# Mutations at the interface of an antibody Fv and TdiR

The target is the transcriptional regulatory protein TdiR, and the sequence shown may be a single domain of it. Its binding site is mostly helical and rich in acidic residues, with leucines and adjoining loops providing nonpolar surface.

Target sequence: MNGVGAGDRASVCIVDDDASVRKSLANLLRSAGFGTFLFASGGEFLASDEAREAGCALLDLKMPGLGGLEIQRELALLGWGLPVICMSAHWNDDGLVQSMREGAVACLRKPFSEEALLEAIGLALRRR

Starting Fv: VH: EVQLVQSGPELKKPGASVKVSCKASGYIFTYHLINWVRQAPGQGLEWMGWIDPGTGKPTYADDFKGRFVFSLDTSVSTAYLQISSLKAEDTAVYYCERVQPGVNWGQGTLVTVSS VL: DIQVTQSPSSLSASVGDRVTITCITSTDIGKRLNWYQQKPGKVPKLLISGADYLEPGVPSRFSGSGSGTDFTLTISSLQPEDVATYYCLQKYNKVYTFGQGTKVEIK

Structure prediction before any mutation:
């Protein structure tokens, strides 16, 4: 399941308040050989140790409390160096544009293909 | 500078209630979880649970589901712990802690429950 | 619930000794473990997060290791100011658990 080189397949943090989205993405990424860490809120994510181990984070832009852009900004202030991929369901989301301007590796519009997701993760892992 | 400043010591009789406050400053209050931790005299640390100021959602450790209630007033960046139907065994120091980044503990609030 | 067994419950050592404290968890928690120091009469202080990340400002004689179920805090050369009770905290799956603590004293 993991490739030759044992334990090298990175883990991905998934931050989205929608449980069905978290489960779907986790299943997809696990089938592709990634570990996953799931968070229902920005507060739970920022409280975790997983960002130091993960290769990147998928951040939903719109969540109660903290959205993905606020989390991205806080990660930058903390200096953790964790690559960010943002996600949004909105076609005209100014947050997508701002997230890219502030250094997100990619932004994905829901629904997105498995290929688009895996390509974005590949880019993020190169920065890690 | 991040600070968590807790309300002062409380002396209560069994059956009363108490509300401990934890006022945060130096960061955006709604971004970070607040833990509540208990330490009875001469005893170890017990995790009571946390509250997410961004969502308002508390999570309680099993032993603290019931008489212990976490709440917030985000307009003044303050978390609260309320304990109802106080018992002698509730005598302890109660700490609030910001979970990340770094570690910032309140100074603790001694609650003494005595007849 | 995840059980955490911290050992020993107390120890006494000389200045300069190497001291080890262990935590064993009932379930694989990865590296989701913190170590805290509480000096007498003081609030707890985070020493190590994520099993092995030494927090800024913590003396380099402290180190953490382990992953899965077995974790160790090491003080490479015990100093008088290290007299304290040490606690591990597991952080798996939103429910945290402190170990019962290890009281460290100087002989």
């Amino acid at each position: 399941m993991n490739g030759v080189g044992a334990g090298d397949r990175a883990s991905v943090c998934i931050v989205d308040d929608d449980a069905s989205v978290r489960k779907s993405l986790a299943n997809l990424l696990r089938s592709a050989g990634f570990g996953t860490f799931l968070f229902a809120s920005g507060g739970e994510f920022l409280a975790s140790d997983e960002a130091r181990e993960a290769g990147c984070a998928l951040l939903d832009l719109k969540m109660p409390g903290l959205g993905g852009l606020e989390i991205q900004r806080e990660l930058a202030l903390l200096g953790w160096g964790l690559p960010v991929i943002c996600m949004s369901a909105h076609w005209n989301d100014d947050g997508l544009v701002q997230s890219m301007r502030e250094g997100a590796v990619a932004c994905l519009r829901k629904p997105f293909s498995e290929e688009a997701l895996l390509e974005a993760i590949g880019l993020a892992l190169r920065r890690r | 500078e991040v600070q968590l400043v807790q309300s002062g010591p409380e002396l209560k009789k069994p059956g009363a209630s108490v509300k401990v406050s934890c006022k945060a400053s130096g960061y955006i209050f709604t971004y970070h979880l607040i833990n509540w931790v208990r330490q009875a005299p001469g005893q170890g640390l017990e995790w009571m649970g946390w509250i997410d100021p961004g969502t308002g959602k508390p999570t309680y450790a099993d032993d603290f589901k019931g008489r212990f209630v976490f709440s917030l007033d985000t307009s003044v960046s303050t978390a609260y712990l309320q304990i109802s139907s106080l018992k002698a065994e509730d005598t302890a120091v109660y700490y609030c802690e910001r979970v990340q980044p770094g570690v910032n503990w309140g100074q603790g609030t001694l609650v003494t429950v005595s007849s | 619930d995840i059980q955490v067994t911290q050992s020993p419950s107390s120890l006494s050592a000389s200045v300069g000794d190497r001291v080890t404290i262990t935590c064993i968890t009932s379930t694989d928690i990865g590296k989701r473990l913190n170590w805290y120091q509480q000096k007498p009469g003081k609030v707890p202080k985070l020493l190590i997060s994520g099993a092995d990340y030494l927090e800024p400002g913590v003396p380099s004689r402290f180190s953490g290791s382990g992953s899965g179920t077995d974790f160790t805090l090491t003080i490479s050369s015990l100093q008088p100011e290290d007299v304290a009770t040490y606690y591990c905290l597991q952080k798996y799956n939103k429910v945290y658990t402190f170990g019962q603590g290890t009281k460290v004293e100087i002989k």

All structures and binding outcomes here are predicted, not measured. Numbering is sequential along each chain; binder residues carry VH or VL, and unprefixed residues belong to TdiR. Each variant is built on and compared with the template, the best design so far, and its mutations are carried forward only where stated.

## VH CDR2 and the VL loops

As a result of VH D52P and VL Y96H, predicted affinity falls sharply. In the template, VH D52 hydrogen-bonds to S41, while VL Y96 only grazes A47. Proline cannot supply that bond, but the variant has no reliable modelled placement, and the two effects cannot be separated.

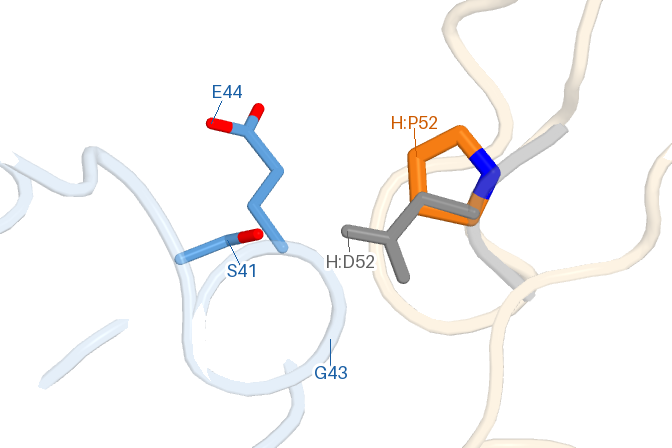
VH D52P is overlaid on the template pose near S41, G43 and E44, with the old side chain gray, the new one orange and target residues blue. Throughout, dashed lines are the polar contacts of just the one model drawn; only those that persist from model to model count as bonds in the text.

Against the template, VL Y53I likely ties on predicted binding. The tyrosine lies against R52, which isoleucine scarcely reaches, suggesting that this aromatic contact contributes little.

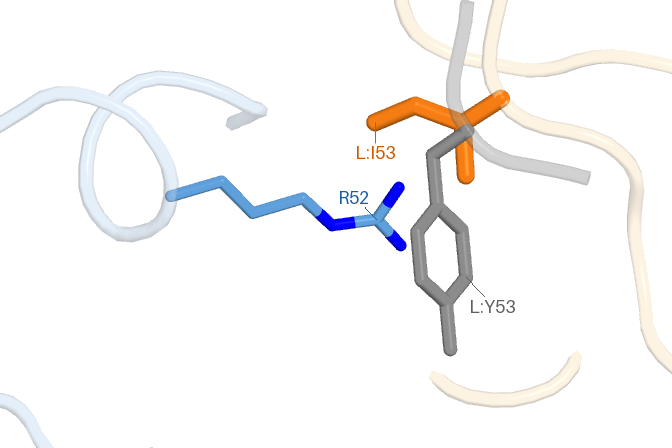
VL Y53I is shown with R52.

For VL L33G, the computed binding verdict is neutral. Leucine and glycine both make only marginal contact with D49. Elsewhere, VH W50 loses its contact with E44 at no evident net cost.

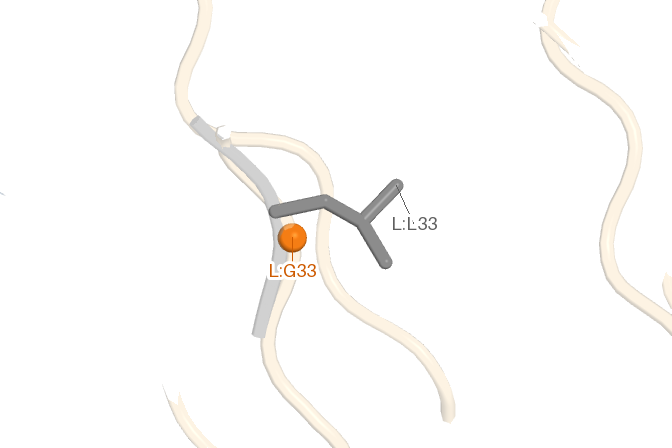
VL L33G is shown, with no target residue near enough to draw.

## VH CDR1 and CDR3

With VH Y31M and VH P101W, modelled affinity decreases. Methionine keeps the tyrosine's contacts with L66, E70 and E74 and adds L46 and I71. Tryptophan keeps the proline's contact with L78, reaches W80 and hydrogen-bonds to the L46 backbone. These added contacts do not explain the decline, and neither mutation can be singled out.

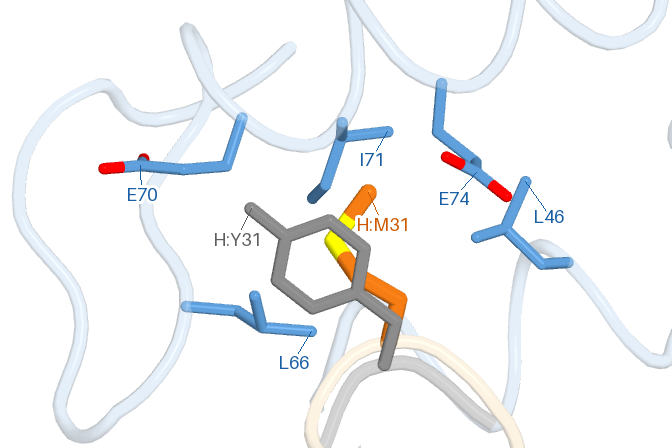
VH Y31M is shown with L46, L66, E70, I71 and E74.

VH V103S is predicted to beat the template on binding and is carried forward. Neither valine nor serine touches TdiR consistently. However, VH Q100 gains a hydrogen bond to the A47 backbone and VH P101 meets L46, while VH H32 loses its hold on E74 and VL K94 its packing against E44. The benefit may be indirect, with the smaller, polar residue letting CDR3 settle differently.

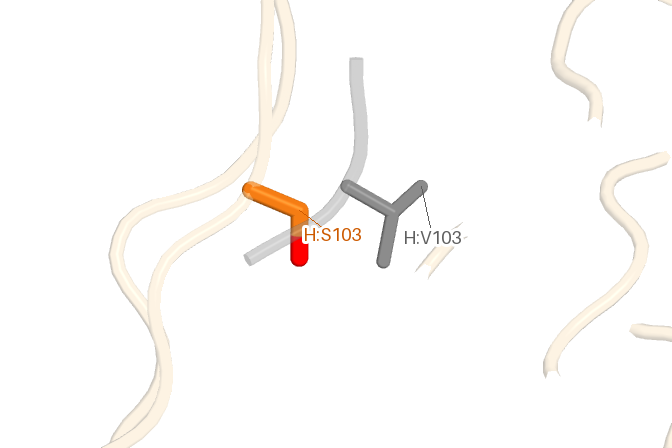
VH V103S is shown, with no target residue in drawing range.

## VL CDR1 and CDR2

For VL K31R with VL G50E, the predicted binding verdict is strongly unfavorable. VL K31 brushes D49 and E53, whereas the arginine finds no lasting partner. VL G50 hydrogen-bonds to D49 through its backbone; glutamate there forms a salt bridge with R52 but brings negative charge beside D49. The hydrogen bonds from VH Q100 to D49 and VL S49 to R52 disappear, although VH H32 regains E74. Repulsion and crowding at D49 are plausible causes, but neither mutation is tested alone.

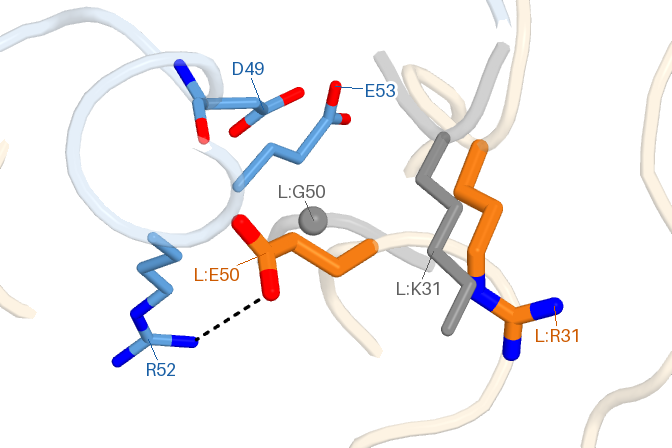
VL G50E and VL K31R are shown with D49, R52 and E53.

## The VH face and the VL framework

As a result of VH Y31I, expected affinity drops. Tyrosine spans L66 and E70, while isoleucine contacts only L66. The shorter, branched side chain probably covers too little of this surface.

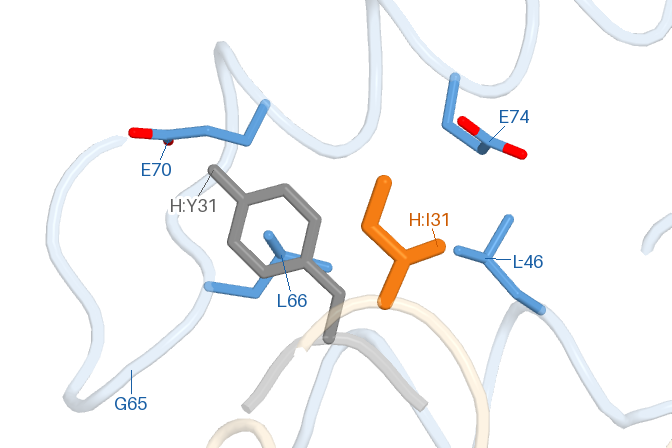
VH Y31I is shown with L46, G65, L66, E70 and E74.

Against the template, VH Y31D with VH D52R loses heavily on predicted binding. The original residues rest against L66 and E70 and hydrogen-bond to S41, respectively. Arginine might seem a better neighbor for E44 than aspartate, but no dependable complex emerges. Losing the S41 bond or placing an acid near E70 could each contribute.

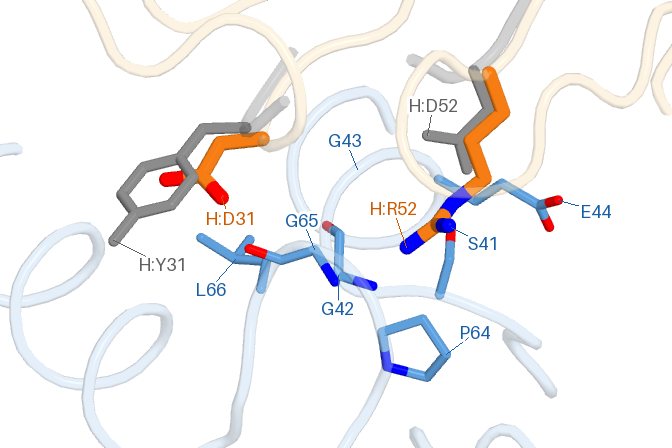
VH D52R and VH Y31D are overlaid on the template pose, with target residues including S41, E44, P64 and L66.

For VH T30I with VH P101R, the modelled binding verdict is unfavorable. VH position 30 merely trades a glancing contact with G65 for one with L66. Arginine exchanges the proline's packing against L46 and L78 for a hydrogen bond to the L78 backbone. VH Q100 also loses A47 and D49, though VL K94 again lies against E44. A disturbed CDR3 is a reasonable inference, but the paired mutations leave it unproven.

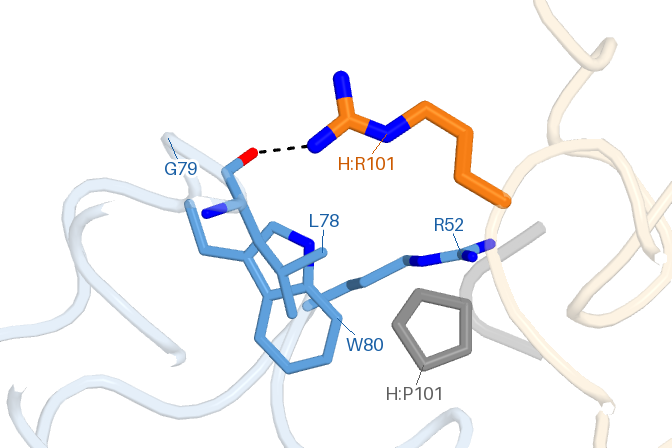
VH P101R is shown with R52, L78, G79 and W80, with the template overlaid on the new pose.

With VH D52Y and VH P101R, computed affinity decreases steeply. The mutations remove the aspartate that bonds to S41 and the proline that meets L46 and L78, and the new contacts cannot be assigned with confidence. The other variant containing VH P101R suffers less, hinting at an added cost from replacing VH D52.

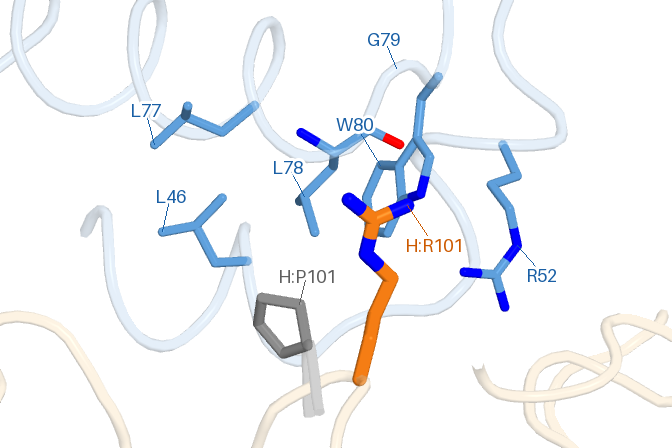
VH P101R is overlaid on the template pose, with target residues including L46, R52, L78 and W80.

VH L33N with VL S49T is expected to trail the template on binding by a wide margin. VH L33 sits against G43 and A47, and VL S49, a framework residue, hydrogen-bonds to R52. Polar asparagine may suit that small nonpolar patch poorly, or threonine's extra methyl may disturb the bond. The variant's placement is too uncertain to decide.

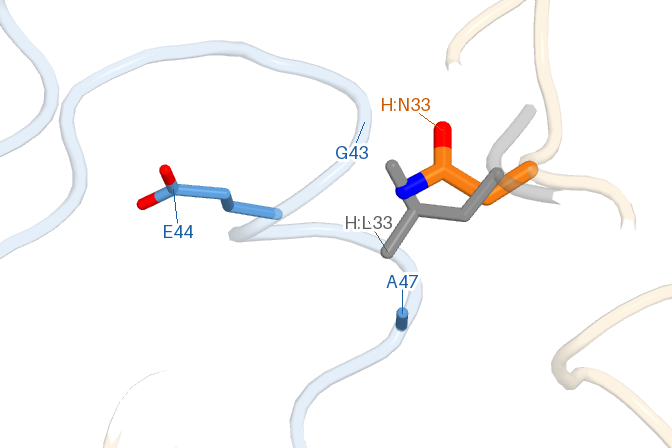
VH L33N is shown with G43, E44 and A47.

## VL CDR3 and CDR1

For VL Y92G with VL V95P, the predicted binding verdict is favorable, and both mutations enter the template. Neither position has a persistent target contact before or after. The gains appear in the other chain: VH L33 reaches E44, and VH G54 forms a backbone-to-backbone hydrogen bond with G65. Glycine and proline change a loop's preferred shape, so the pair may adjust how the whole Fv sits.

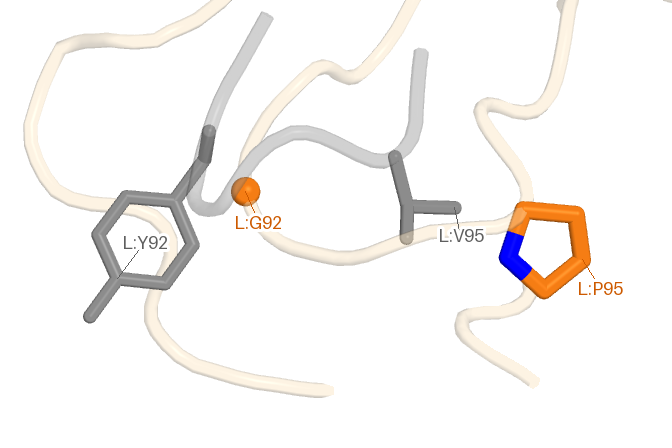
VL Y92G and VL V95P are shown, with no target residue close enough to include.

As a result of VL R32G, modelled affinity declines. Arginine forms a salt bridge with E50, and glycine offers no steady contact in its place. This charge pair therefore appears useful.

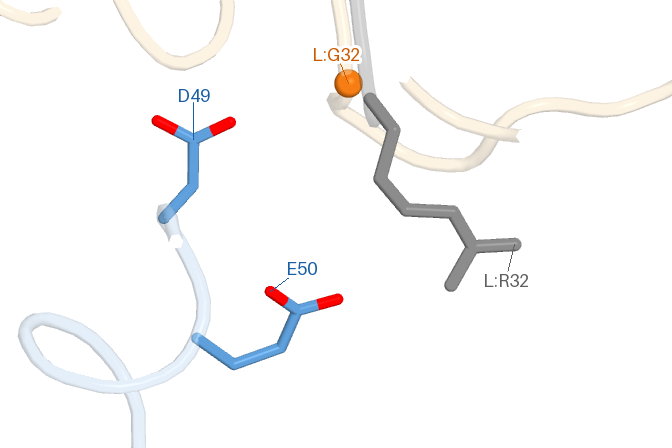
VL R32G is shown with D49 and E50.

## VH CDR1 against the target helices

Against the template, VH L33F loses by a large margin on computed binding. Leucine contacts G43, E44 and A47; phenylalanine keeps only the first two. VH CDR2 also loses the contacts of VH W50 with E44, VH D52 with S41 and VH G54 with G65. The larger ring probably displaces that loop, and a new salt bridge from VL K31 to E53 does not compensate.

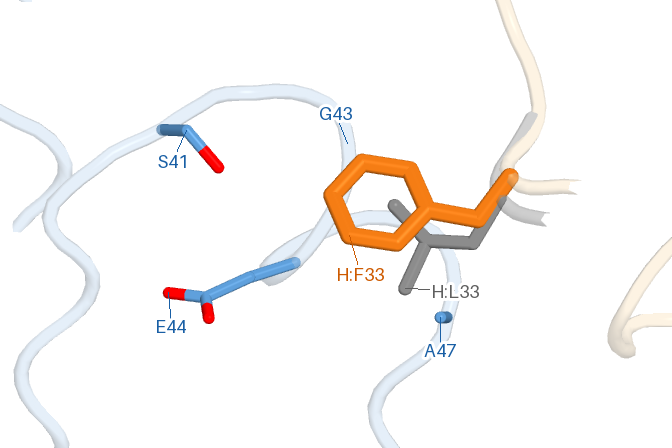
VH L33F is shown with S41, G43, E44 and A47.

For VH H32R, the predicted binding verdict is favorable, and the mutation is kept. In this template, histidine touches and hydrogen-bonds to E74. Arginine forms a salt bridge instead, and VL K31 gains one with E53. Unlike histidine, arginine is reliably positive near neutral pH, which likely makes it the better partner for glutamate.

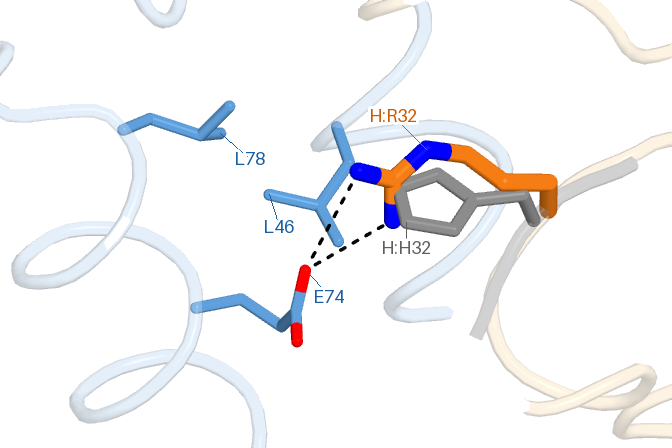
VH H32R is shown with L46, E74 and L78.

## The whole interface

The best design overall carries VH H32R, VH V103S, VL Y92G and VL V95P. It is predicted to bind far better than the starting Fv, and its interface is modelled with confidence.

Final Fv: VH: EVQLVQSGPELKKPGASVKVSCKASGYIFTYRLINWVRQAPGQGLEWMGWIDPGTGKPTYADDFKGRFVFSLDTSVSTAYLQISSLKAEDTAVYYCERVQPGSNWGQGTLVTVSS VL: DIQVTQSPSSLSASVGDRVTITCITSTDIGKRLNWYQQKPGKVPKLLISGADYLEPGVPSRFSGSGSGTDFTLTISSLQPEDVATYYCLQKGNKPYTFGQGTKVEIK

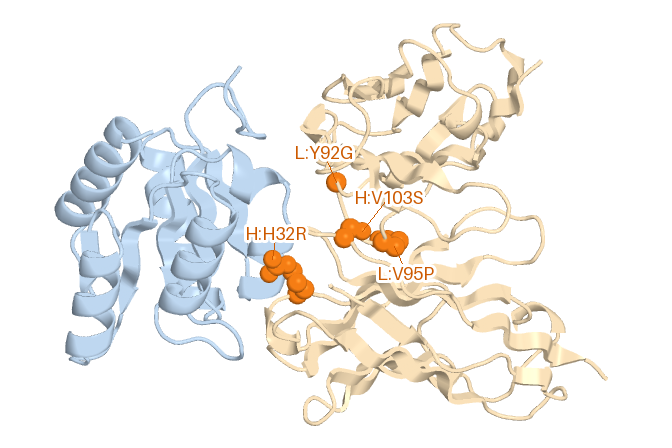
The final complex shows TdiR in pale blue and the Fv in pale orange, with side chains that differ from the start as orange spheres.

The predictions favor positive side chains opposite TdiR's acids: VH R32 at E74, VL R32 at E50, VL K31 at E53 and VL K91 at D49. Single mutations support the first two, while the others rest on modelled contacts. Nonpolar surfaces appear to need a close fit, with a broad ring at VH Y31 over L66 and E70, a medium aliphatic residue at VH L33 over G43 and A47, and compact VH P101 against L46, L78 and W80. Hydrogen bonds from VH D52, VH G54, VH Q100, VL S49 and VL G50 complete the interface, and loop residues outside it can help indirectly.

The predictions argue against added bulk at VH 33, a shorter branched residue at VH 31 and removal of the arginine at VL 32. With less certainty, because the mutations come in pairs, they also disfavor replacing VH D52, enlarging VH P101 or placing an acid at VL 50 beside D49.